# Side-chain changes in a nanobody against an Alistipes four helix bundle protein

The target, a four helix bundle protein from Alistipes sp.: MALTEQLPIYRCALRLTAQVAPLIRNFSKHYKYSLGGRLLDLCLDLPELIFDANSHYDKVPYLEELLRRLQRLRMLFNVCLDQRELSERQYAPVAMTLDEIGRQATAWRDKFGRESRQRAEQRAAYVESRIEQIVREMVAERLDGLGETDRDKQ

The starting nanobody, with residues numbered sequentially along each chain: QVQLVESGGGLVQAGGSLRLSCAVSGRTYTIRRMGWFRQAPGKEREFVAGIRRVLSITYVADSAKGRFTISRDNAKNSVYLQMDSLKPEDTALYYCAASTIIGPGERIRPSEYNYWGQGTQVTVSS

Predicted structure:
């Protein structure tokens, strides 16, 4: 398991915060600590959820929550655009980073789902093979008991 | 900056209950973890319970598990510690603490917390 700090999605989440913080600094006083604070809080949720996904066997709840937080960020940025606190030019690189995080989170969720199914199938196959081996050994012992009795009793 | 103010301490009989409150103000968006610690006279400050900002995941020390519950009210910027089935051993000065450290660890060490309240006394009589 790679360290969370080495994951491309984690680095992408940190880049998002670096992109957003300067934009918030330029918000009007009315929105800076309300809407701006809300945006920064959501940005910091992302690397934390990535840590969670990387630290747990069942990654789906954390990755789905990450995707929900991305949608909330998009919604709040649309409000910023509507209120003219942010231009489309300023938002464009932020939107690209949000999309990249989303693509990586979706890919990670899908990869985990595939690997979990494969592991479960392998475990089931192992258990079935082990059961078959035990049954064959029990049958062989019973057949040997019927056929080997006098030859070995000396 | 971040300020933490505890309240709700007091004297209670063994078996009783208390609810501690921690009012949080300032630049709260930097806070990733809230915790309660306690310190009895002559002992080291010890972790009691913690709550993460993301998903409100909670951690409770073994000595308090089943008896204490930590919770958060984001609308009031407050964190609570509900203490039930109190024992004389729970007598201590209780501190609210906040951490800016990102990540899923339990954060049971005081050195992991950046901000501290002044404490509220809890005394449990026999």
């Amino acid at each position: 398991m790679a360290l969370t700090e080495q994951l491309p999605i984690y680095r992408c989440a940190l880049r998002l915060t670096a992109q957003v913080a300067p934009l918030i600094r330029n918000f009007s006083k009315h929105y800076k600590y309300s809407l701006g604070g809300r945006l920064l809080d959501l940005c910091l949720d992302l690397p934390e959820l990535i840590f969670d996904a990387n630290s747990h066997y069942d990654k789906v709840p954390y990755l789905e929550e990450l995707l929900r937080r991305l949608q909330r960020l998009r919604m709040l940025f649309n409000v910023c655009l509507d209120q003219r606190e942010l231009s489309e030019r300023q938002y464009a690189p932020v939107a690209m980073t949000l999309d990249e995080i989303g693509r990586q989170a979706t890919a990670w969720r899908d990869k985990f789902g595939r690997e979990s199914r494969q592991r479960a199938e392998q475990r089931a196959a192992y258990v079935e093979s082990r059961i078959e081996q035990i049954v064959r050994e029990m049958v062989a012992e019973r057949l040997d008991g019927l056929g080997e009795t006098d030859r070995d009793k000396q | 900056q971040v300020q933490l103010v505890e309240s709700g301490g007091g004297l209670v009989q063994a078996g009783g209950s208390l609810r501690l409150s921690c009012a949080v103000s300032g630049r709260t968006y930097t806070i990733r973890r809230m915790g309660w610690f306690r310190q009895a006279p002559g002992k080291e400050r010890e972790f009691v319970a913690g709550i993460r900002r993301v998903l409100s995941i909670t951690y409770v020390a073994d000595s308090a598990k089943g008896r204490f519950t930590i919770s958060r009210d984001n609308a009031k910027n407050s964190v609570y510690l509900q203490m039930d089935s109190l024992k004389p051993e729970d007598t201590a000065l209780y501190y609210c603490a906040a951490s800016t450290i990102i990540g899923p660890g339990e954060r049971i060490r005081p050195s992991e917390y950046n901000y501290w309240g002044q404490g509220t006394q809890v005394t449990v009589s026999s």

All structures and binding effects described here were computed rather than measured.

## Mutant 1: P104A

The change P104A, in the binder's CDR3, made the modelled interface deteriorate. P104 had rested against target F51, and alanine still reached that ring. However, binder I102 lost its own contact with F51, and binder Y29 lost contact with target D41. Proline restricts the backbone, so it may have held the loop in a shape that suited its neighbours. The starting design remained the incumbent.

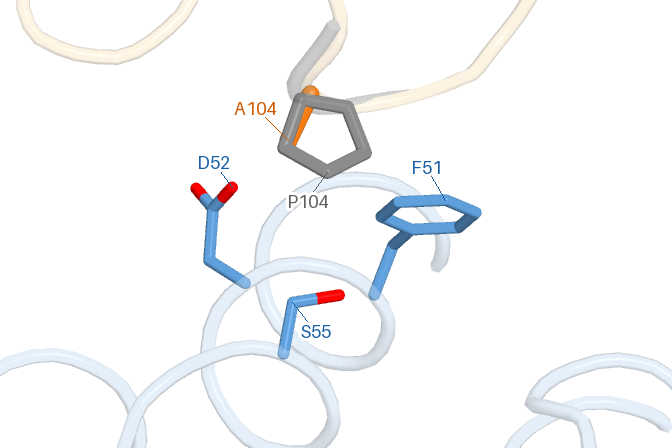
P104A near target F51, D52 and S55, with the old side chain in gray, the new one in orange and target residues in blue. Each close-up shows one of several predicted models, with close polar atoms joined by dashes; some don't hold up in repeat predictions, and the text doesn't count them.

## Mutant 2: R52I

With R52I in CDR2, computed binding went down sharply. Binder R52 had formed salt bridges with target E48 and D52, acidic residues one helical turn apart. Isoleucine is shorter and uncharged, and the mutant had no reliable docked position. A hydrophobic group was probably a poor substitute for a positive charge beside these carboxylates.

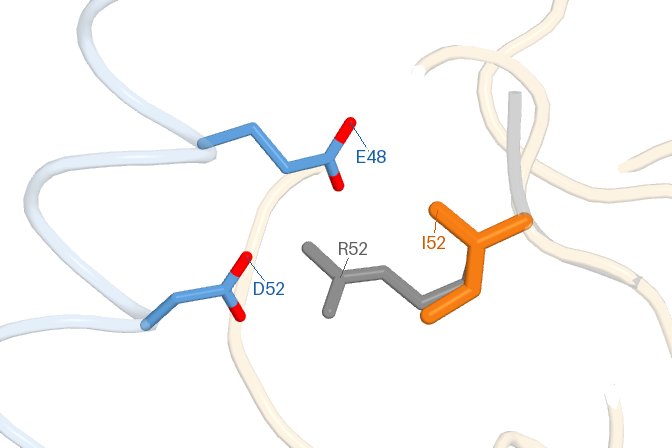
R52I with target E48 and D52, the mutant superimposed on the earlier design's pose.

## Mutant 3: T100V and E106F

The CDR3 changes T100V and E106F were together predicted to be severely damaging. Neither original residue had a steady contact with the target, yet the mutant could not be placed with confidence. Both changes replaced polar groups with hydrophobic ones and might have disturbed the loop's conformation, but the contacts offered no explanation and did not single out either change.

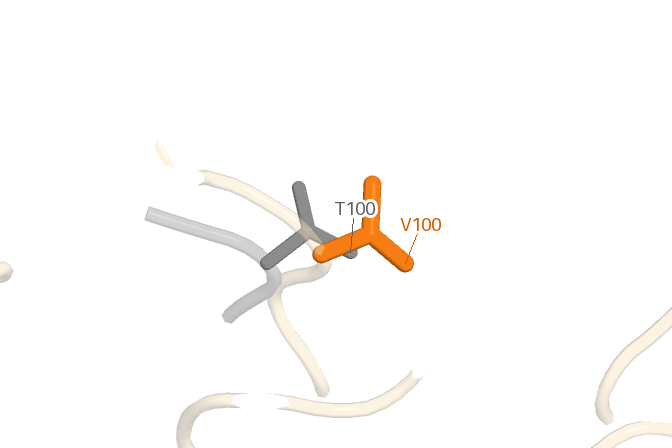
T100V, with no target residue close enough to be drawn.

## Mutant 4: I31V

The mutant carrying I31V in CDR1 was predicted to bind more tightly. Neither isoleucine nor valine touched the target consistently, so direct contacts did not account for the gain. Removing one carbon might have let the loop settle differently beside binder R32, which did engage the target. This mutant became the incumbent, and V31 was carried forward.

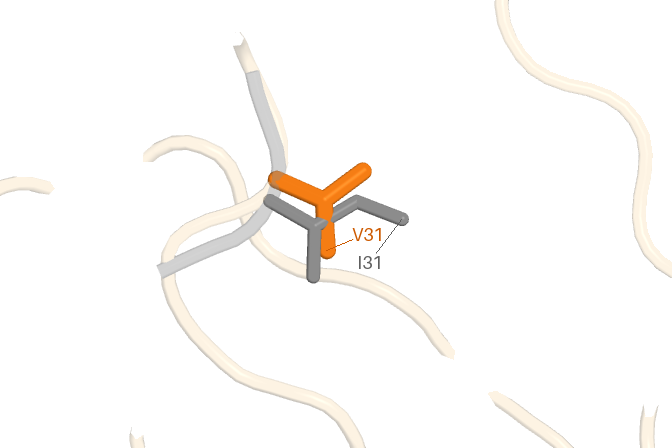
I31V, with no target residue near enough to appear.

## Mutant 5: R53G and G103D

When R53G in CDR2 was combined with G103D in CDR3, computed binding went down. Binder R53 had lain against target D41 and formed a salt bridge with it, whereas glycine only grazed target E48 and D52. Binder G103 had brushed target E48 and F51, and the new aspartate rested against F51.

The rest of CDR2 also rearranged its contacts. Binder V54, L55 and I57 gained contact with target E65, P61 and Y62, respectively. Meanwhile, binder R52 lost its salt bridge to target E48, V54 left E48, and L55 left target L49. The new contacts apparently did not compensate. Both changes made the binder more negative against an acidic surface, though their effects could not be separated.

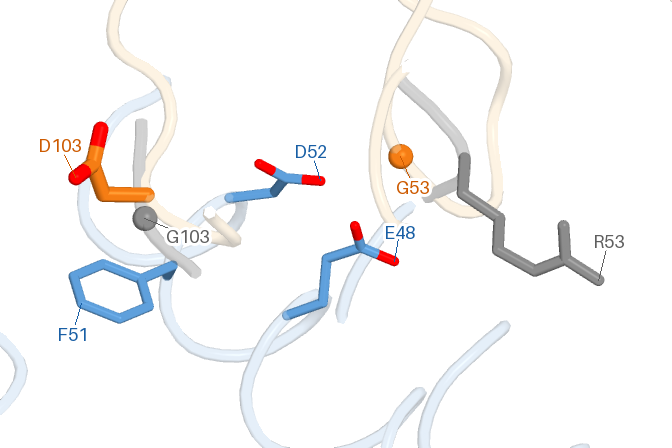
R53G and G103D with target E48, F51 and D52, the old binder superimposed on the new pose.

## Mutant 6: Y29I

The modelled interface deteriorated with Y29I in CDR1. In the incumbent, the tyrosine lay across target L40, D41 and L44. Isoleucine kept the contacts with L40 and D41 but no longer reached L44. A short, branched side chain probably covered this mixed hydrophobic and acidic patch less well than the long, flat tyrosine.

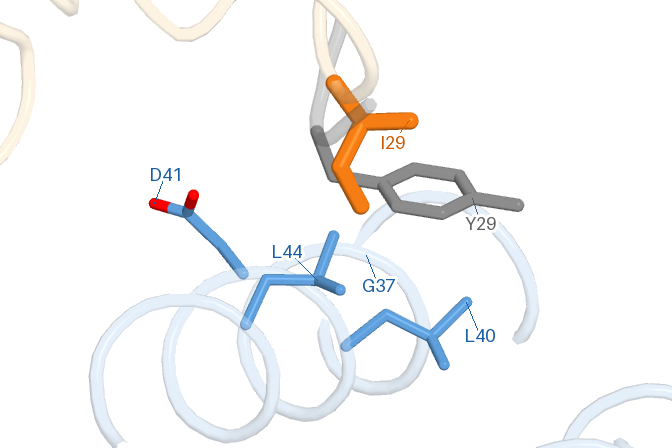
Y29I beside target G37, L40, D41 and L44.

## Mutant 7: L55I and G103A

Pairing L55I in CDR2 with G103A in CDR3 gave a mutant predicted to bind far more weakly. Binder L55 had nestled against target L49, Y62 and E65, while G103 lightly touched target E48 and F51. No dependable complex emerged after the changes. Isoleucine branches closer to the backbone than leucine, and alanine cannot adopt every conformation open to glycine. Either could have strained its loop.

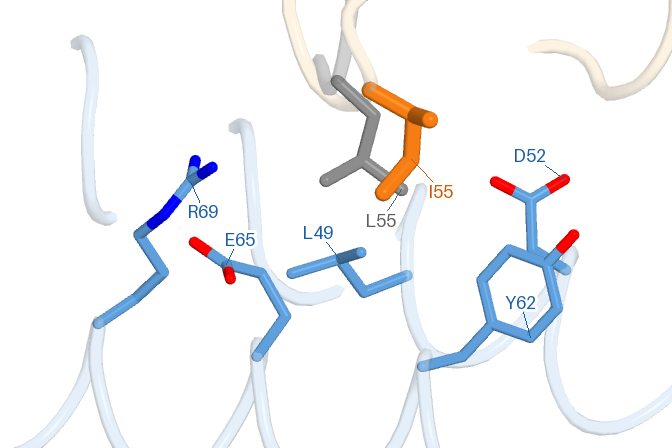
L55I among target L49, D52, Y62, E65 and R69.

## Mutant 8: G26P

G26P, in CDR1, was predicted to be damaging. Neither residue made a steady target contact at this position, but the effects appeared elsewhere. Binder Y29 exchanged its contact with target L40 for one with G37, and binder R53 no longer lay closely against target D41. Replacing flexible glycine with constrained proline probably reshaped the loop and displaced residues that did touch the target.

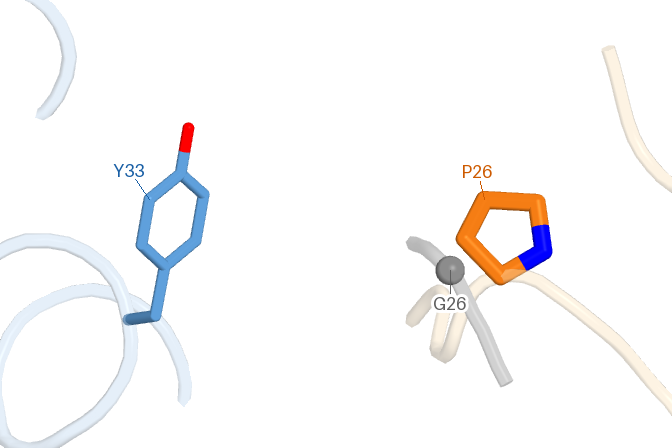
G26P with target Y33.

## Mutant 9: R32F

Computed binding fell steeply with R32F in CDR1. Binder R32 had made salt bridges with target D41, D45 and E48 while also lying against L44 and E48. Phenylalanine could in principle cover a leucine, but it offers neither charge nor side-chain hydrogen bonds to carboxylates. The mutant had no convincing pose, which suggested that hydrophobic bulk could not replace the arginine's electrostatic role.

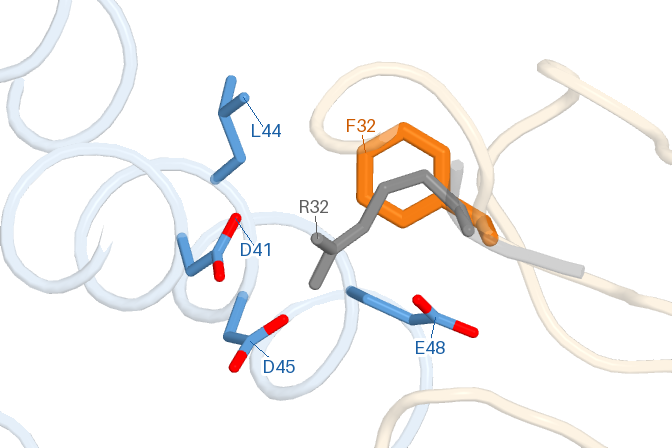
R32F facing target D41, L44, D45 and E48.

## Mutant 10: I102H

The CDR3 change I102H caused the modelled interface to deteriorate greatly. Binder I102 had fitted against target P47, E48 and F51, where the two rings and the carbon chain of the glutamate provided a largely nonpolar surface. With histidine, the binder's placement became uncertain. Its flat, polar ring was probably a poorer match for that surface in both shape and chemistry.

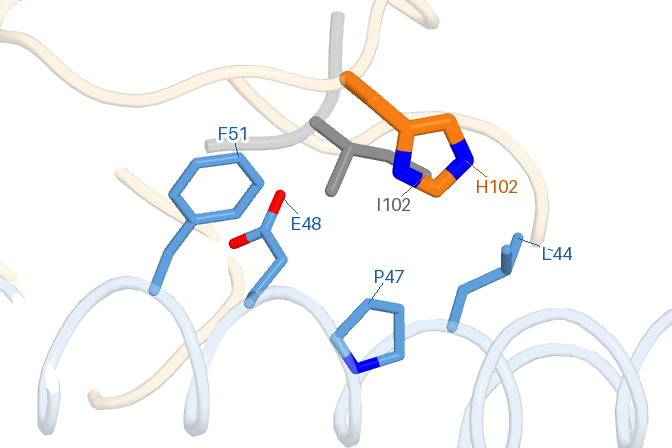
I102H with target L44, P47, E48 and F51, the mutant overlaid on the earlier design's pose.

## Mutant 11: R53D

R53D, in CDR2, was predicted to be highly damaging. The change replaced the arginine that paired with target D41 by a residue of opposite charge, and no reliable complex was obtained. The loss exceeded that of mutant 5, which had glycine here. This was consistent with repulsion adding to the cost of a broken salt bridge, although the second change in mutant 5 made the comparison imperfect.

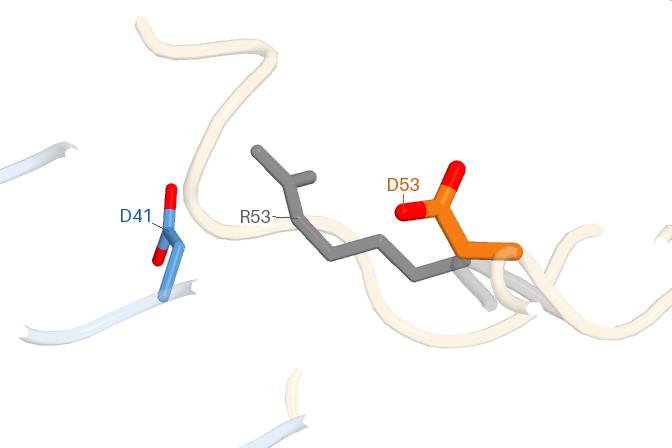
R53D beside target D41.

## Mutant 12: Y29F

The mutant bearing Y29F in CDR1 was predicted to bind much more weakly. Phenylalanine preserved the contacts with target L40 and L44 but lost the one with D41. Only a hydroxyl group had been removed, which suggested that tyrosine's polar tip mattered near the aspartate, although no hydrogen bond had been identified there. Isoleucine also lacked a hydroxyl, yet had retained contact with D41 and cost less. An aromatic ring alone was apparently insufficient.

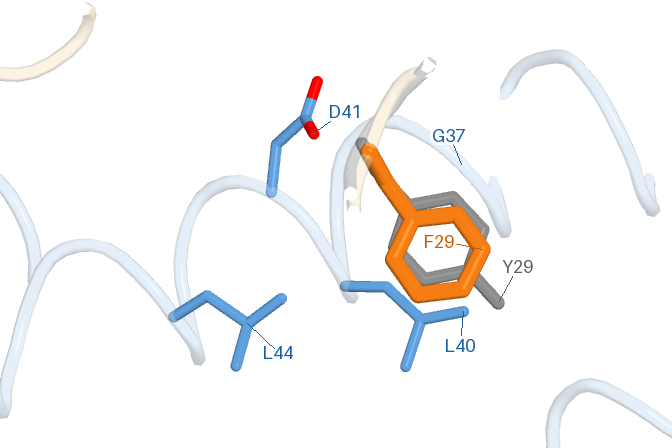
Y29F beside target G37, L40, D41 and L44.

## Mutant 13: Y29L and R52Y

With Y29L in CDR1 and R52Y in CDR2, computed binding dropped heavily. Binder Y29 had covered target L40, D41 and L44, and binder R52 had paired with target E48 and D52. The mutant lacked a credible binding position. Leucine removed the ring and hydroxyl at one site, and tyrosine removed the charge at the other. Earlier single changes had shown both positions to be sensitive, so either could have contributed.

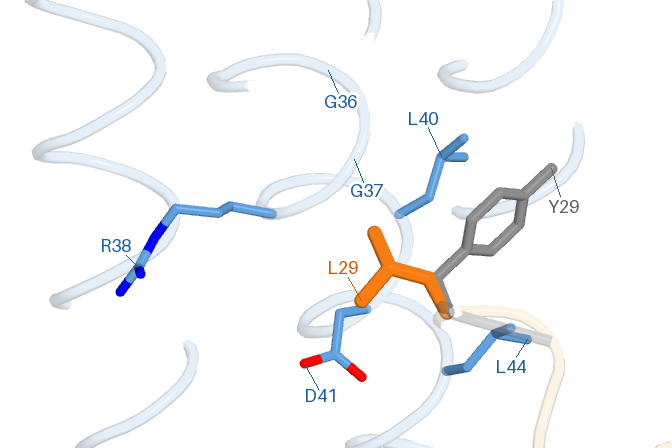
Y29L near target G36, G37, R38, L40, D41 and L44, the mutant superimposed on the earlier design's pose.

## Mutant 14: R32Y and L55Y

The modelled interface deteriorated severely under R32Y in CDR1 and L55Y in CDR2. Tyrosine can donate a hydrogen bond, but it could not reproduce the salt bridges from binder R32 to target D41, D45 and E48. At binder position 55, a larger ring might have crowded target L49, Y62 and E65. With no trustworthy pose, these remained inferences, and the loss of R32 might alone have been enough.

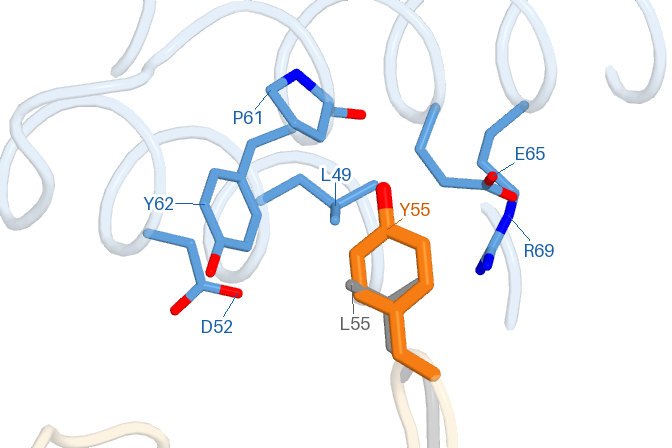
L55Y with target L49, D52, P61, Y62, E65 and R69, the mutant overlaid on the earlier design's pose.

## Mutant 15: T30L and L55N

T30L in CDR1 together with L55N in CDR2 was predicted to be advantageous. Binder T30 had only skimmed target L44, and leucine made no steady contact in its place. At binder position 55, asparagine gave up leucine's contacts with target L49, Y62 and E65 and formed a hydrogen bond to target D52.

A neutral amide can donate a hydrogen bond to a carboxylate without adding negative charge, which made N55 a plausible source of the gain. An indirect effect of L30 remained possible, since neither change was tested alone. Both were carried forward with V31 in the new incumbent.

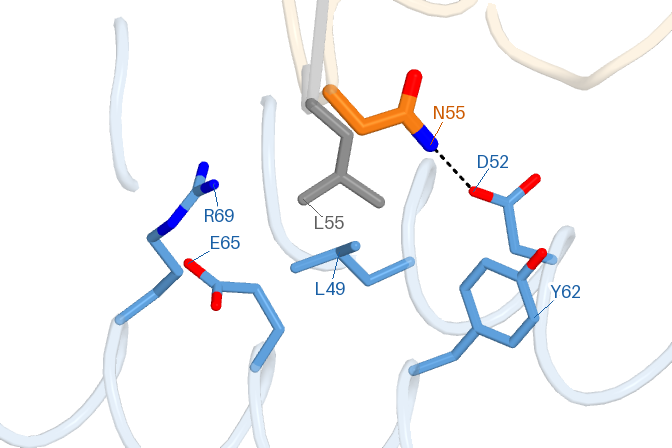
L55N among target L49, D52, Y62, E65 and R69.

## Mutant 16: R32G

R32G, in CDR1, sent computed binding far down. Glycine removed the entire side chain that had bridged target D41, D45 and E48 and rested against L44, and the binder no longer docked convincingly. Because both a small residue and bulky aromatic ones had fared badly here, crowding seemed a less likely explanation than the loss of arginine's charge and reach.

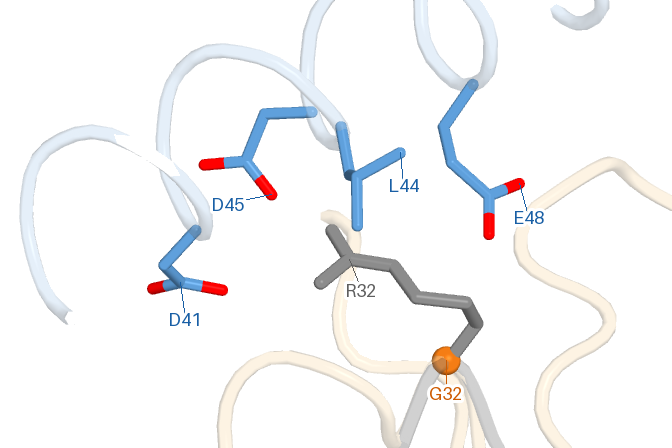
R32G with target D41, L44, D45 and E48, the mutant superimposed on the earlier design's pose.

## Mutant 17: R32N and R52D

The combination of R32N in CDR1 and R52D in CDR2 was predicted to bind far more weakly. These binder arginines had together paired with target D41, D45, E48 and D52. Asparagine was polar but short and neutral, while aspartate introduced a negative charge where a positive one had met E48 and D52. No reliable pose remained, probably reflecting lost attraction and added repulsion in unknown proportions.

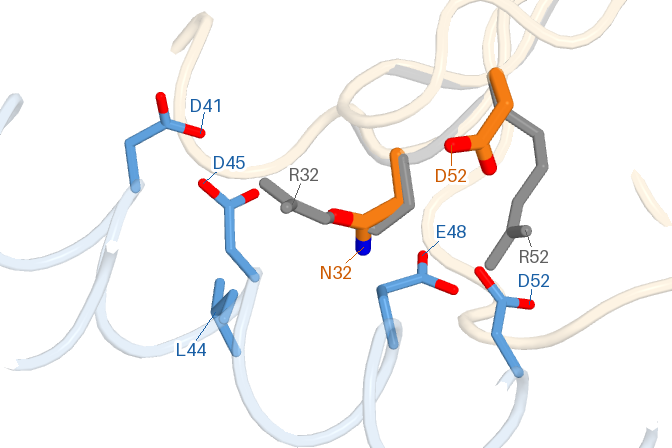
R32N and R52D with target D41, L44, D45, E48 and D52, the mutant overlaid on the earlier design's pose.

## Mutant 18: R53E and N55D

The CDR2 changes R53E and N55D were jointly predicted to be very damaging. Binder R53 had formed a salt bridge with target D41, and binder N55 a hydrogen bond with target D52. Each was replaced by a carboxylate, and the complex could not be modelled with confidence. Both would be expected to repel their former partners, although their separate costs were unresolved. The incumbent was retained.

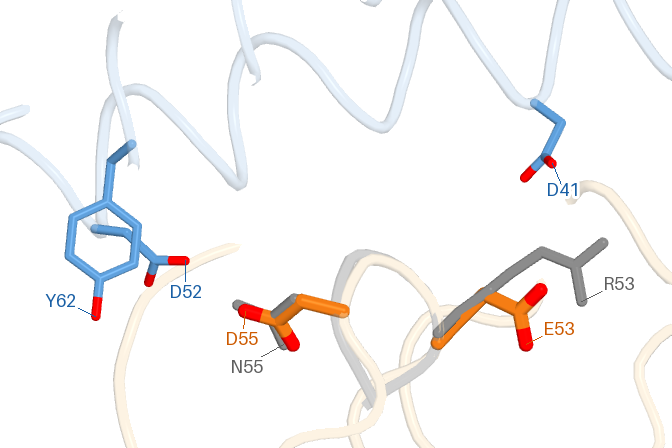
R53E and N55D with target D41, D52 and Y62, the mutant superimposed on the earlier design's pose.

## The final design

The best design was mutant 15, which differed from the start by T30L, I31V and L55N. It was predicted to bind much more tightly than the starting nanobody, and its interface was modelled with moderate confidence.

Its sequence was: QVQLVESGGGLVQAGGSLRLSCAVSGRTYLVRRMGWFRQAPGKEREFVAGIRRVNSITYVADSAKGRFTISRDNAKNSVYLQMDSLKPEDTALYYCAASTIIGPGERIRPSEYNYWGQGTQVTVSS

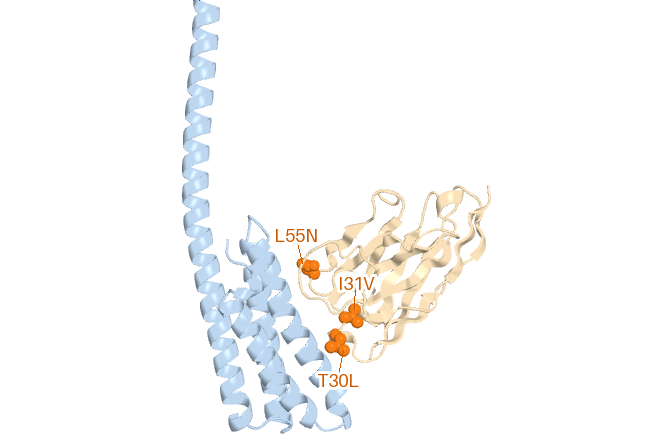
The whole final complex, with the target in pale blue, the binder in pale orange and side chains that differ from the start as orange spheres.

## What the target wants from a binder

Above all, the predictions favored positive charge along the target's acidic helical face. Binder R32 paired with target D41, D45 and E48, binder R52 with E48 and D52, and binder R53 with D41. Every mutant that replaced one of these arginines had weaker computed binding. A neutral hydrogen-bond donor, binder N55, also appeared to suit target D52, though it was only assessed alongside L30.

Around the charged centre, the predictions favored closely fitted side chains: tyrosine, with its hydroxyl, at binder position 29 against target L40 and D41; hydrophobic I102 against target P47, E48 and F51; and P104 against F51. In the final model, binder G103 made a backbone hydrogen bond to target E48. Binder V54, which was never varied, lay against target D45, E48 and L49 and made a backbone hydrogen bond to target R69. Away from direct contact, valine was preferred to isoleucine at binder position 31.

The predictions argued against acidic residues facing the target's carboxylates, neutral replacements for the arginines, and histidine at binder position 102. They also favored keeping binder G26 and P104, probably because these preserved the loop shapes that presented the contacting side chains.